Biochemist: The target is a DUF6908 domain-containing protein from Bacteroidota, possibly just one domain of it.

Target sequence: MKKISQQATQIFSQIIDKMGNRSHMKLESSGYMPLTVELLSQFITTAAGQGRLYSLCHYYKLNGDLMRDPEMCFLVVDNRTEPNDFKQLHICPQMYQDDNFSKYEESIELENNAVMAFWPEIQHKHCVFANYWLNNLQQQGFIS

Starting nanobody, numbered sequentially along the chain: EVQLVESGGGLVQAGGSLRLSCVASGITIEKYFLAWYRQPPGNERDWVATIKEDGTDYADSVKGRFTVSRDNAKNTLYLQMNSLEPEDTATYYCWDFHTDIWGQGTLVTVSS

A model of the two together, with the target as the first chain:
Amino acid sequence: MKKISQQATQIFSQIIDKMGNRSHMKLESSGYMPLTVELLSQFITTAAGQGRLYSLCHYYKLNGDLMRDPEMCFLVVDNRTEPNDFKQLHICPQMYQDDNFSKYEESIELENNAVMAFWPEIQHKHCVFANYWLNNLQQQGFIS
Amino acid sequence: EVQLVESGGGLVQAGGSLRLSCVASGITIEKYFLAWYRQPPGNERDWVATIKEDGTDYADSVKGRFTVSRDNAKNTLYLQMNSLEPEDTATYYCWDFHTDIWGQGTLVTVSS
């Protein structure tokens, strides 16, 4: 399984911390589309432990339709015994969707709340995008 | 129809510089997430750099030596490679994340 970078993991961890026990959150920064964060599933069986599935999504409207620009889902397995041990926080892209490009890809196949398969090459490409996007979200002021 | 065409590869001595070009058609590169990859002889493709709008990111092995940029008027992505090392020898590809289209590649050979 391909993980996002350590920098991106730290940024994502701050989003998780802000969310706390909620299953839905909206982060805002003046001048930018809001970021919708959702907890989609818990107790996902993985080789590394139990996982949680999160969605991050920017929405906009085009001719009355709600469009994703983009949505990404992430499988999170938190094996940390110390809060700052980010090497034990495993965050792997699961899905990418962008309605501008009619693009939908899954890099992890989930079935019956368990990891059934994954595609490392697709997942690597999603990691490259996610590393950029999470850093951009921080620079734009969504995280603090 | 999306196409990416790389050029500018060649033979260069260690310490030298090259600029690679990737001309895109069928997309407007300004809004696209584009990347440079390289494939050393006998190895897998490795990520080198990405650009979207004005944001960039680089692999640790090339930071400070390589610069990715674009010219929106020419619909062209660039990779400026400075302080080249023999380990930079590879076929260099441009890639569009959104369409998953690769260029044909351009060969860079860095001699000692």

Structural biologist: Every structure and outcome we discuss is a prediction, and none rests on measured binding.

Biochemist: The first trial pairs K52F with F97S. In the starting binder, our initial reference, Lys52 of CDR2 lies against the target's Tyr132. Phe97 of CDR3 nestles among the target's Tyr96, Lys103, Lys125, His126 and Phe129, with a backbone hydrogen bond to Lys103. Is it true that these substitutions would leave binding unaffected?

Structural biologist: No, predicted binding drops sharply, and no reliable pose emerges. Serine probably leaves the space around the old ring empty, though K52F may share the blame.

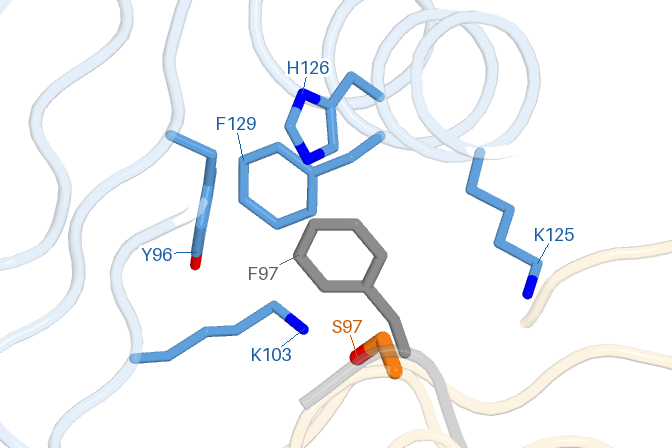
F97S laid onto the earlier design's pose beside Tyr96, Lys103, Lys125, His126 and Phe129, with the old side chain gray, the new one orange and target residues blue. In every panel, a dashed line is a polar contact in that particular model; the text counts only contacts that most of the models share.

Biochemist: Neither Glu53 nor Asp54 in CDR2 holds a steady target contact. How do E53D and D54G together alter the interaction?

Structural biologist: They leave the modelled interaction essentially unaltered. Asp53 grazes the target's Tyr132 and Gly54 makes no lasting contact, so both seem peripheral. The binder's Asp100 also settles against the target's Lys125, without evident benefit. We keep the reference.

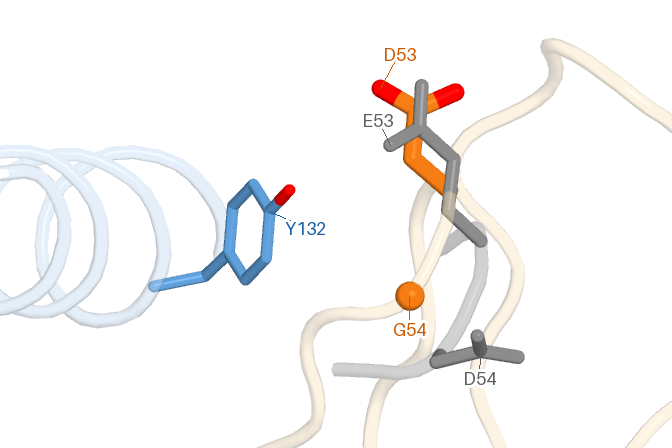
E53D and D54G near the target's Tyr132.

Biochemist: Phe33 in CDR1 covers Val128, Phe129 and Tyr132 on a target helix. Is binding lost with F33L plus F97M, which also replaces the CDR3 ring beside the target's Phe129?

Structural biologist: Yes, predicted binding declines steeply, and the placement becomes uncertain. Both replacements are hydrophobic, so greasiness alone appears insufficient. Flat rings may fit better, but I can't separate the two effects.

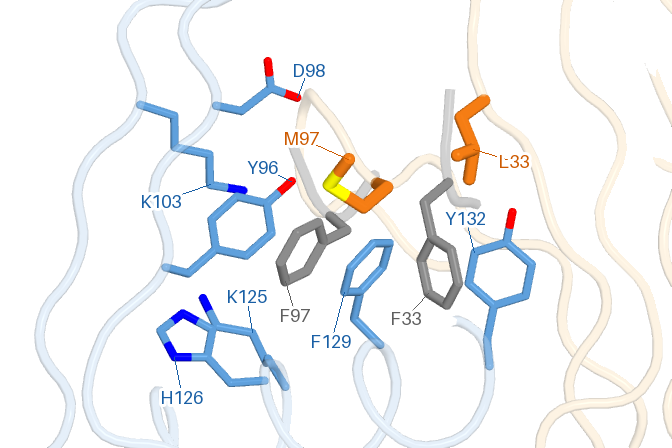
F33L and F97M with target residues including Tyr96, Lys103, His126, Phe129 and Tyr132.

Biochemist: F33W puts a larger ring on that helical patch, and D57E lengthens a CDR2 residue with no stable contact. Is the pair tolerated without loss of affinity?

Structural biologist: No, much of the predicted affinity is lost, with no trustworthy pose. Tryptophan may be too bulky there, although D57E could contribute.

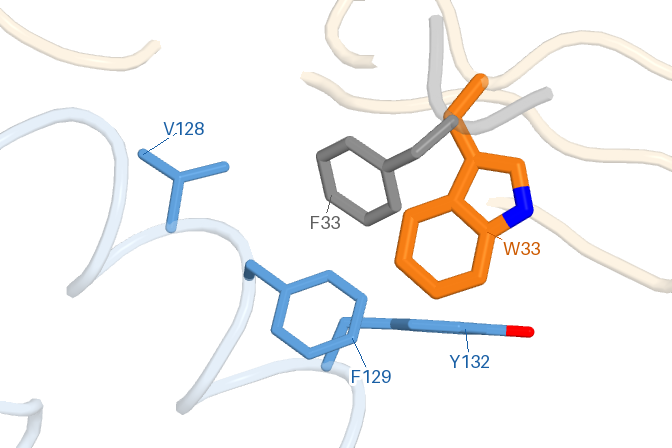
F33W beside the target's Val128, Phe129 and Tyr132.

Biochemist: If we introduced F33M at the same patch, with G55D at a CDR2 glycine that just brushes the target's Tyr132, should we expect improvement?

Structural biologist: No, expect a decline. Met33 keeps the same three partners and Asp55 presses on Tyr132, but the binder's Phe97 loses its packing against the target's Lys103. Methionine may support the interface less firmly, or a carboxylate may sit poorly against the tyrosine ring.

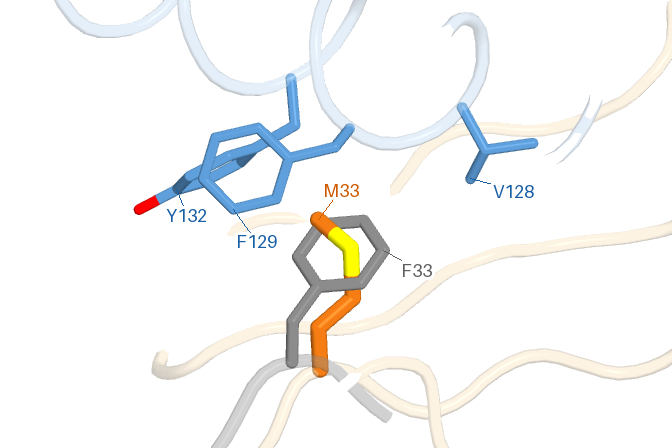
F33M against the target's Val128, Phe129 and Tyr132.

Biochemist: Take F97I alone, replacing the ring between the target's helix and its strand residues Tyr96 and Lys103. Would binding be unaffected?

Structural biologist: No, computed binding falls a long way, and the binder finds no convincing position. This isolates Phe97 as critical. Isoleucine is shorter and branches near the backbone, so it presumably cannot fill the same space.

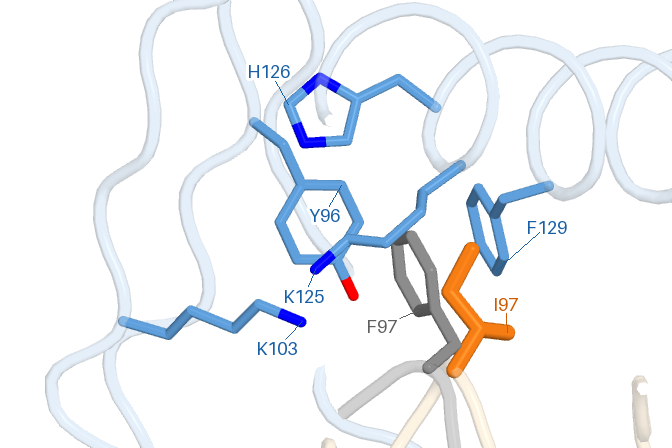
F97I among the target's Tyr96, Lys103, Lys125, His126 and Phe129.

Biochemist: How does the interaction change if F97I comes with F33G, removing the side chain over the target's Val128, Phe129 and Tyr132?

Structural biologist: It is greatly diminished in the prediction, again without a dependable pose. F97I alone does that, so we learn little about Gly33.

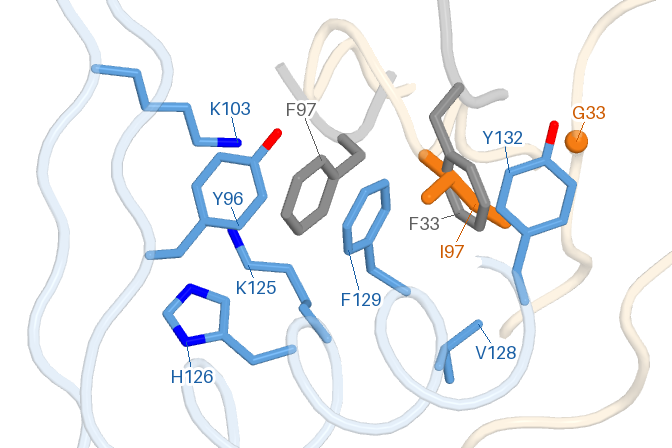
F33G and F97I with target residues including Tyr96, Lys103, Val128, Phe129 and Tyr132.

Biochemist: Tyr32 in CDR1 rests on Phe101 in a target loop, while the binder's Glu53 has no steady partner. Is binding lost with Y32H and E53D?

Structural biologist: No, predicted binding is gained, and this pair enters the reference. His32 still rests on Phe101, and Asp53 skims Tyr132. The earlier neutral trial containing E53D hints that histidine matters more, but neither substitution is isolated, and the contacts don't explain the gain.

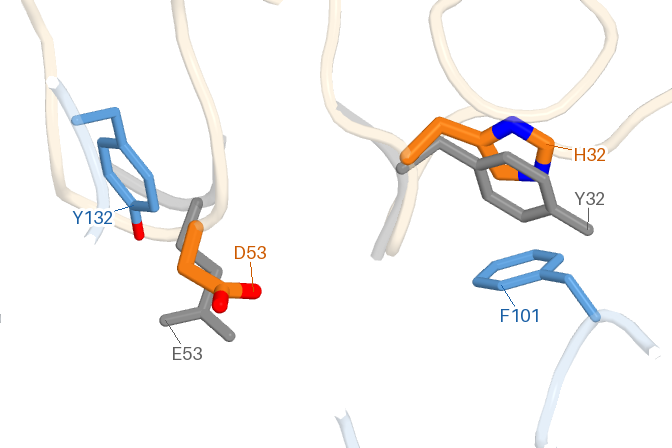
Y32H and E53D with the target's Phe101 and Tyr132.

Biochemist: Asp100 in CDR3 forms a salt bridge with the target's Lys125, which the Phe97 ring also touches. Are F97E and D100T tolerated together?

Structural biologist: No, computed affinity falls heavily, and the pose is unreliable. The pair puts a charge into a largely aromatic site and removes the salt bridge, and either could be costly.

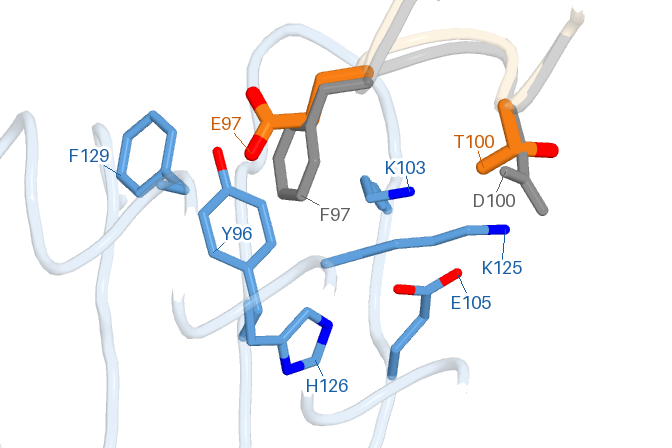
F97E and D100T laid onto the earlier design's pose, near target residues including Tyr96, Lys103, Glu105, Lys125 and Phe129.

Biochemist: Lys31 in CDR1 has only a glancing contact with the target's Phe101. Should we expect K31N to improve the binder?

Structural biologist: No, expect no meaningful change. Asn31 is just as marginal, suggesting that the lysine's charge contributes little. The reference keeps Lys31.

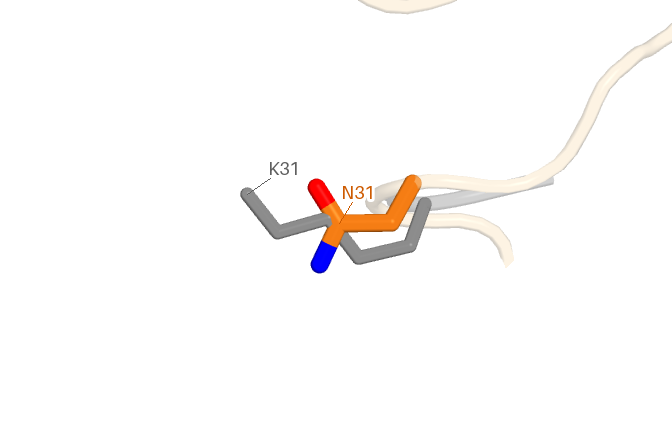
K31N, with no target residue close enough to be drawn.

Biochemist: G55V adds a side chain at the edge of the target's Tyr132, and F97I replaces the ring beside its Tyr96 and Phe129. Is it true that binding would be unaffected?

Structural biologist: No, modelled binding drops severely, with no credible pose. Losing Phe97 is probably explanation enough, and masks whatever valine does.

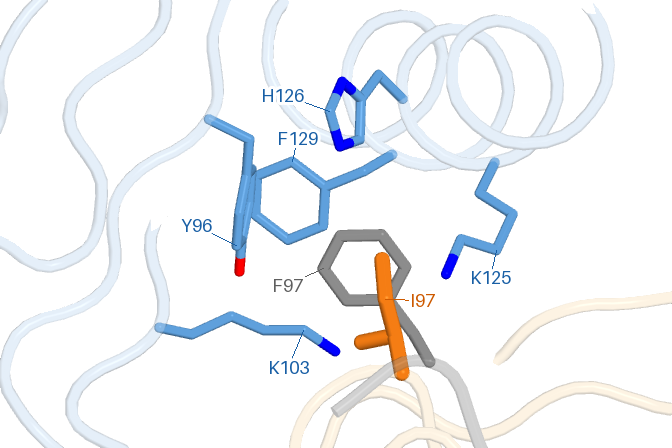
F97I beside the target's Tyr96, Lys103, Lys125, His126 and Phe129.

Biochemist: Phe97 has the same five target neighbours in the reference carrying His32 and Asp53. How does F97I alone alter the interaction here?

Structural biologist: The predicted interaction is again much diminished, and the placement doubtful. The improved reference apparently depends on that ring too.

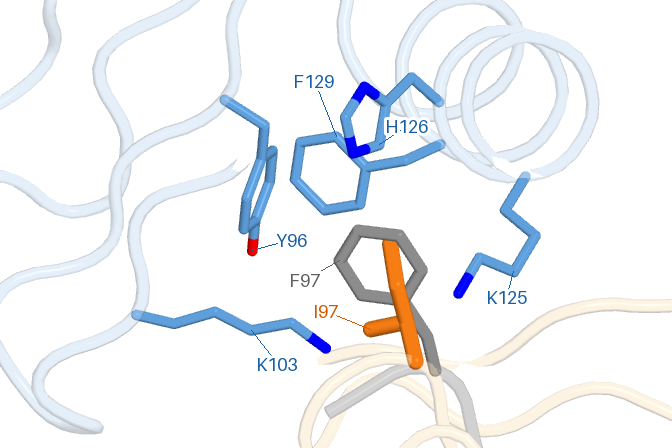
F97I in the site formed by the target's Tyr96, Lys103, Lys125, His126 and Phe129.

Biochemist: The binder's Asp57 still has no consistent contact with the target. Is binding lost with D57L?

Structural biologist: No, the prediction shows a gain, and Leu57 joins the reference. It packs against Asn131, Tyr132 and Asn135, extending the interface along the target helix. Leucine probably covers this uncharged surface more readily than aspartate, which prefers to stay hydrated.

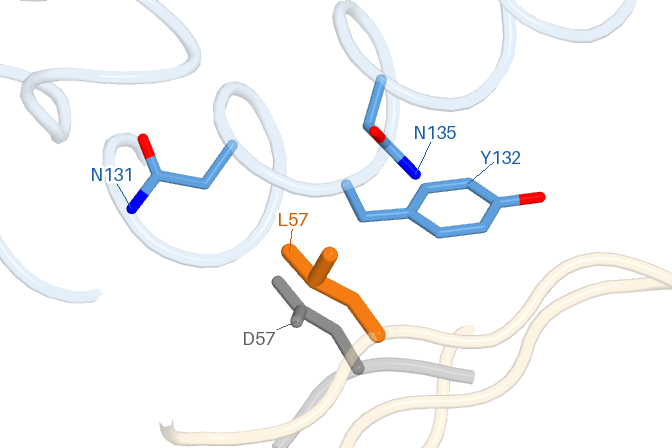
D57L against the target's Asn131, Tyr132 and Asn135.

Biochemist: The binder's Lys52 now both leans on the target's Tyr132 and makes a backbone hydrogen bond with it, while Gly55 hardly reaches it. Are K52L and G55V tolerated without loss of affinity?

Structural biologist: No, predicted affinity is lost. Both new side chains touch Tyr132, but the hydrogen bond disappears and Leu57 parts from the target's Asn135. Two branched residues may crowd the loop, though I can't assign the cost to either.

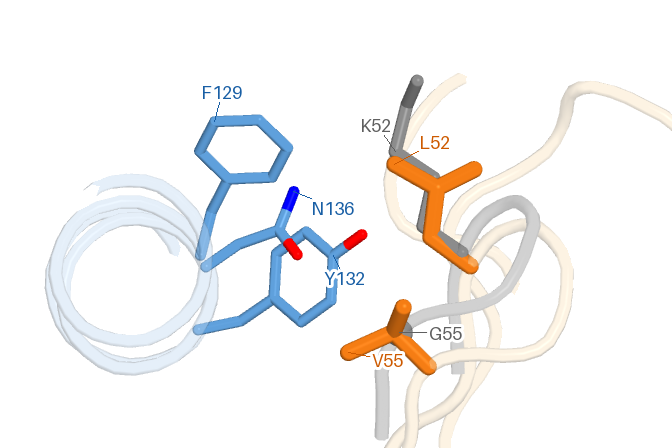
K52L and G55V near the target's Phe129, Tyr132 and Asn136.

Biochemist: If we introduced K52T at that Tyr132 contact, with F97E at the ring between the target's helix and strands, should we expect improvement?

Structural biologist: No, expect a large decline, with no settled pose. Although the target's Lys103 and Lys125 are nearby, glutamate probably cannot replace the ring's packing. Threonine's share is unknown.

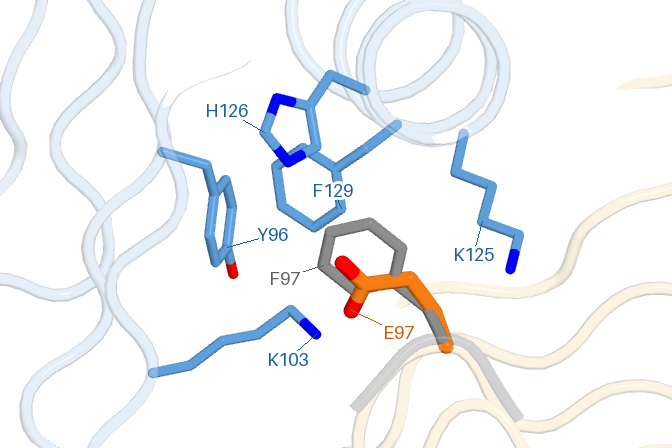
F97E laid onto the earlier design's pose among the target's Tyr96, Lys103, Lys125, His126 and Phe129.

Biochemist: The binder's Asp100 both packs against the target's Lys125 and pairs with its charge. Would D100V leave binding unaffected?

Structural biologist: No, predicted binding drops greatly. Val100 scarcely reaches Lys125 and cannot form the salt bridge. The binder's Phe97 also loses its packing and hydrogen bond with Lys103, and Lys52 its hydrogen bond with Tyr132. I infer that the charge pair helps seat the whole binder.

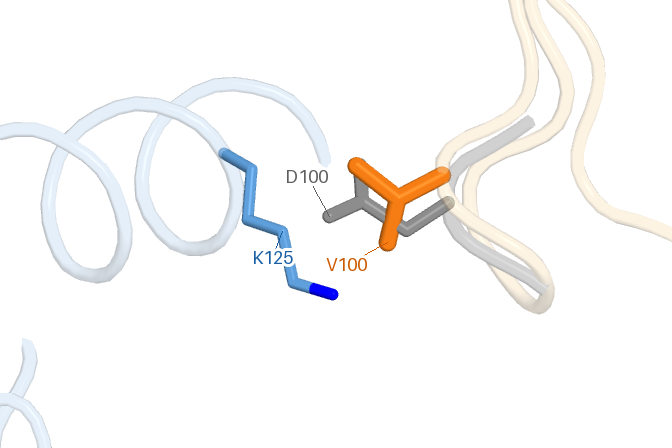
D100V beside the target's Lys125.

Biochemist: Gly55 in the binder only skirts the target's Tyr132. How does G55E alter the interaction?

Structural biologist: The modelled interaction is diminished, even though Glu55 reaches the target's Tyr132 and Asn136. Aspartate and valine here also appear only in weaker variants, albeit with other substitutions. The loop may need glycine's small size or backbone freedom.

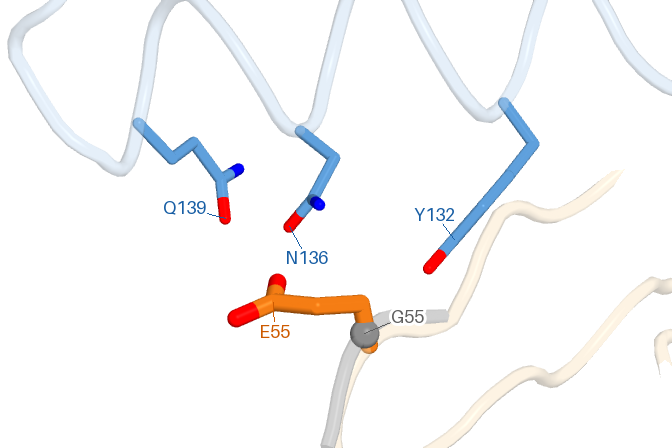
G55E near the target's Tyr132, Asn136 and Gln139.

Biochemist: Which design comes out best overall?

Structural biologist: The one carrying Y32H, E53D and D57L. It is predicted to bind far better than the start, with a confidently modelled interface.

Final sequence: EVQLVESGGGLVQAGGSLRLSCVASGITIEKHFLAWYRQPPGNERDWVATIKDDGTLYADSVKGRFTVSRDNAKNTLYLQMNSLEPEDTATYYCWDFHTDIWGQGTLVTVSS

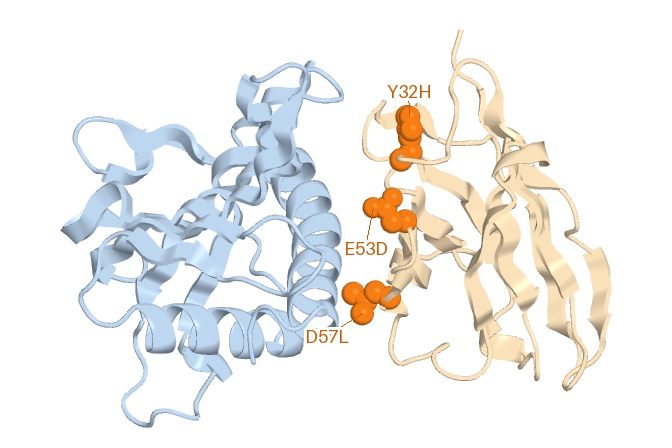
The whole final complex, with the target pale blue, the binder pale orange and side chains that differ from the start as orange spheres.

Biochemist: So what does this target want from a binder?

Structural biologist: The predictions favor phenylalanine at binder position 97, between the target's helix and strands, and aspartate at 100, paired with the target's Lys125. They also favor leucine at 57, against the target's Asn131, Tyr132 and Asn135. Single substitutions support all three choices.

Paired substitutions suggest keeping the binder's Phe33 over Val128, Phe129 and Tyr132, and its Lys52 against Tyr132. The favored binder has His32 on the target's Phe101, accompanied by Asp53. Its Tyr37 hydrogen-bonds to the target's His124, while Trp47, Trp95 and His98 touch the target's Val128, Lys125 and Phe101 respectively, though no trial varies those four.

The predictions argue against giving up either phenylalanine, removing the charge at 100 or enlarging Gly55. Binder positions 31 and 54 look more forgiving. Extra contact alone is not enough: Leu57 and Glu55 both add some, yet only the leucine improves predicted binding.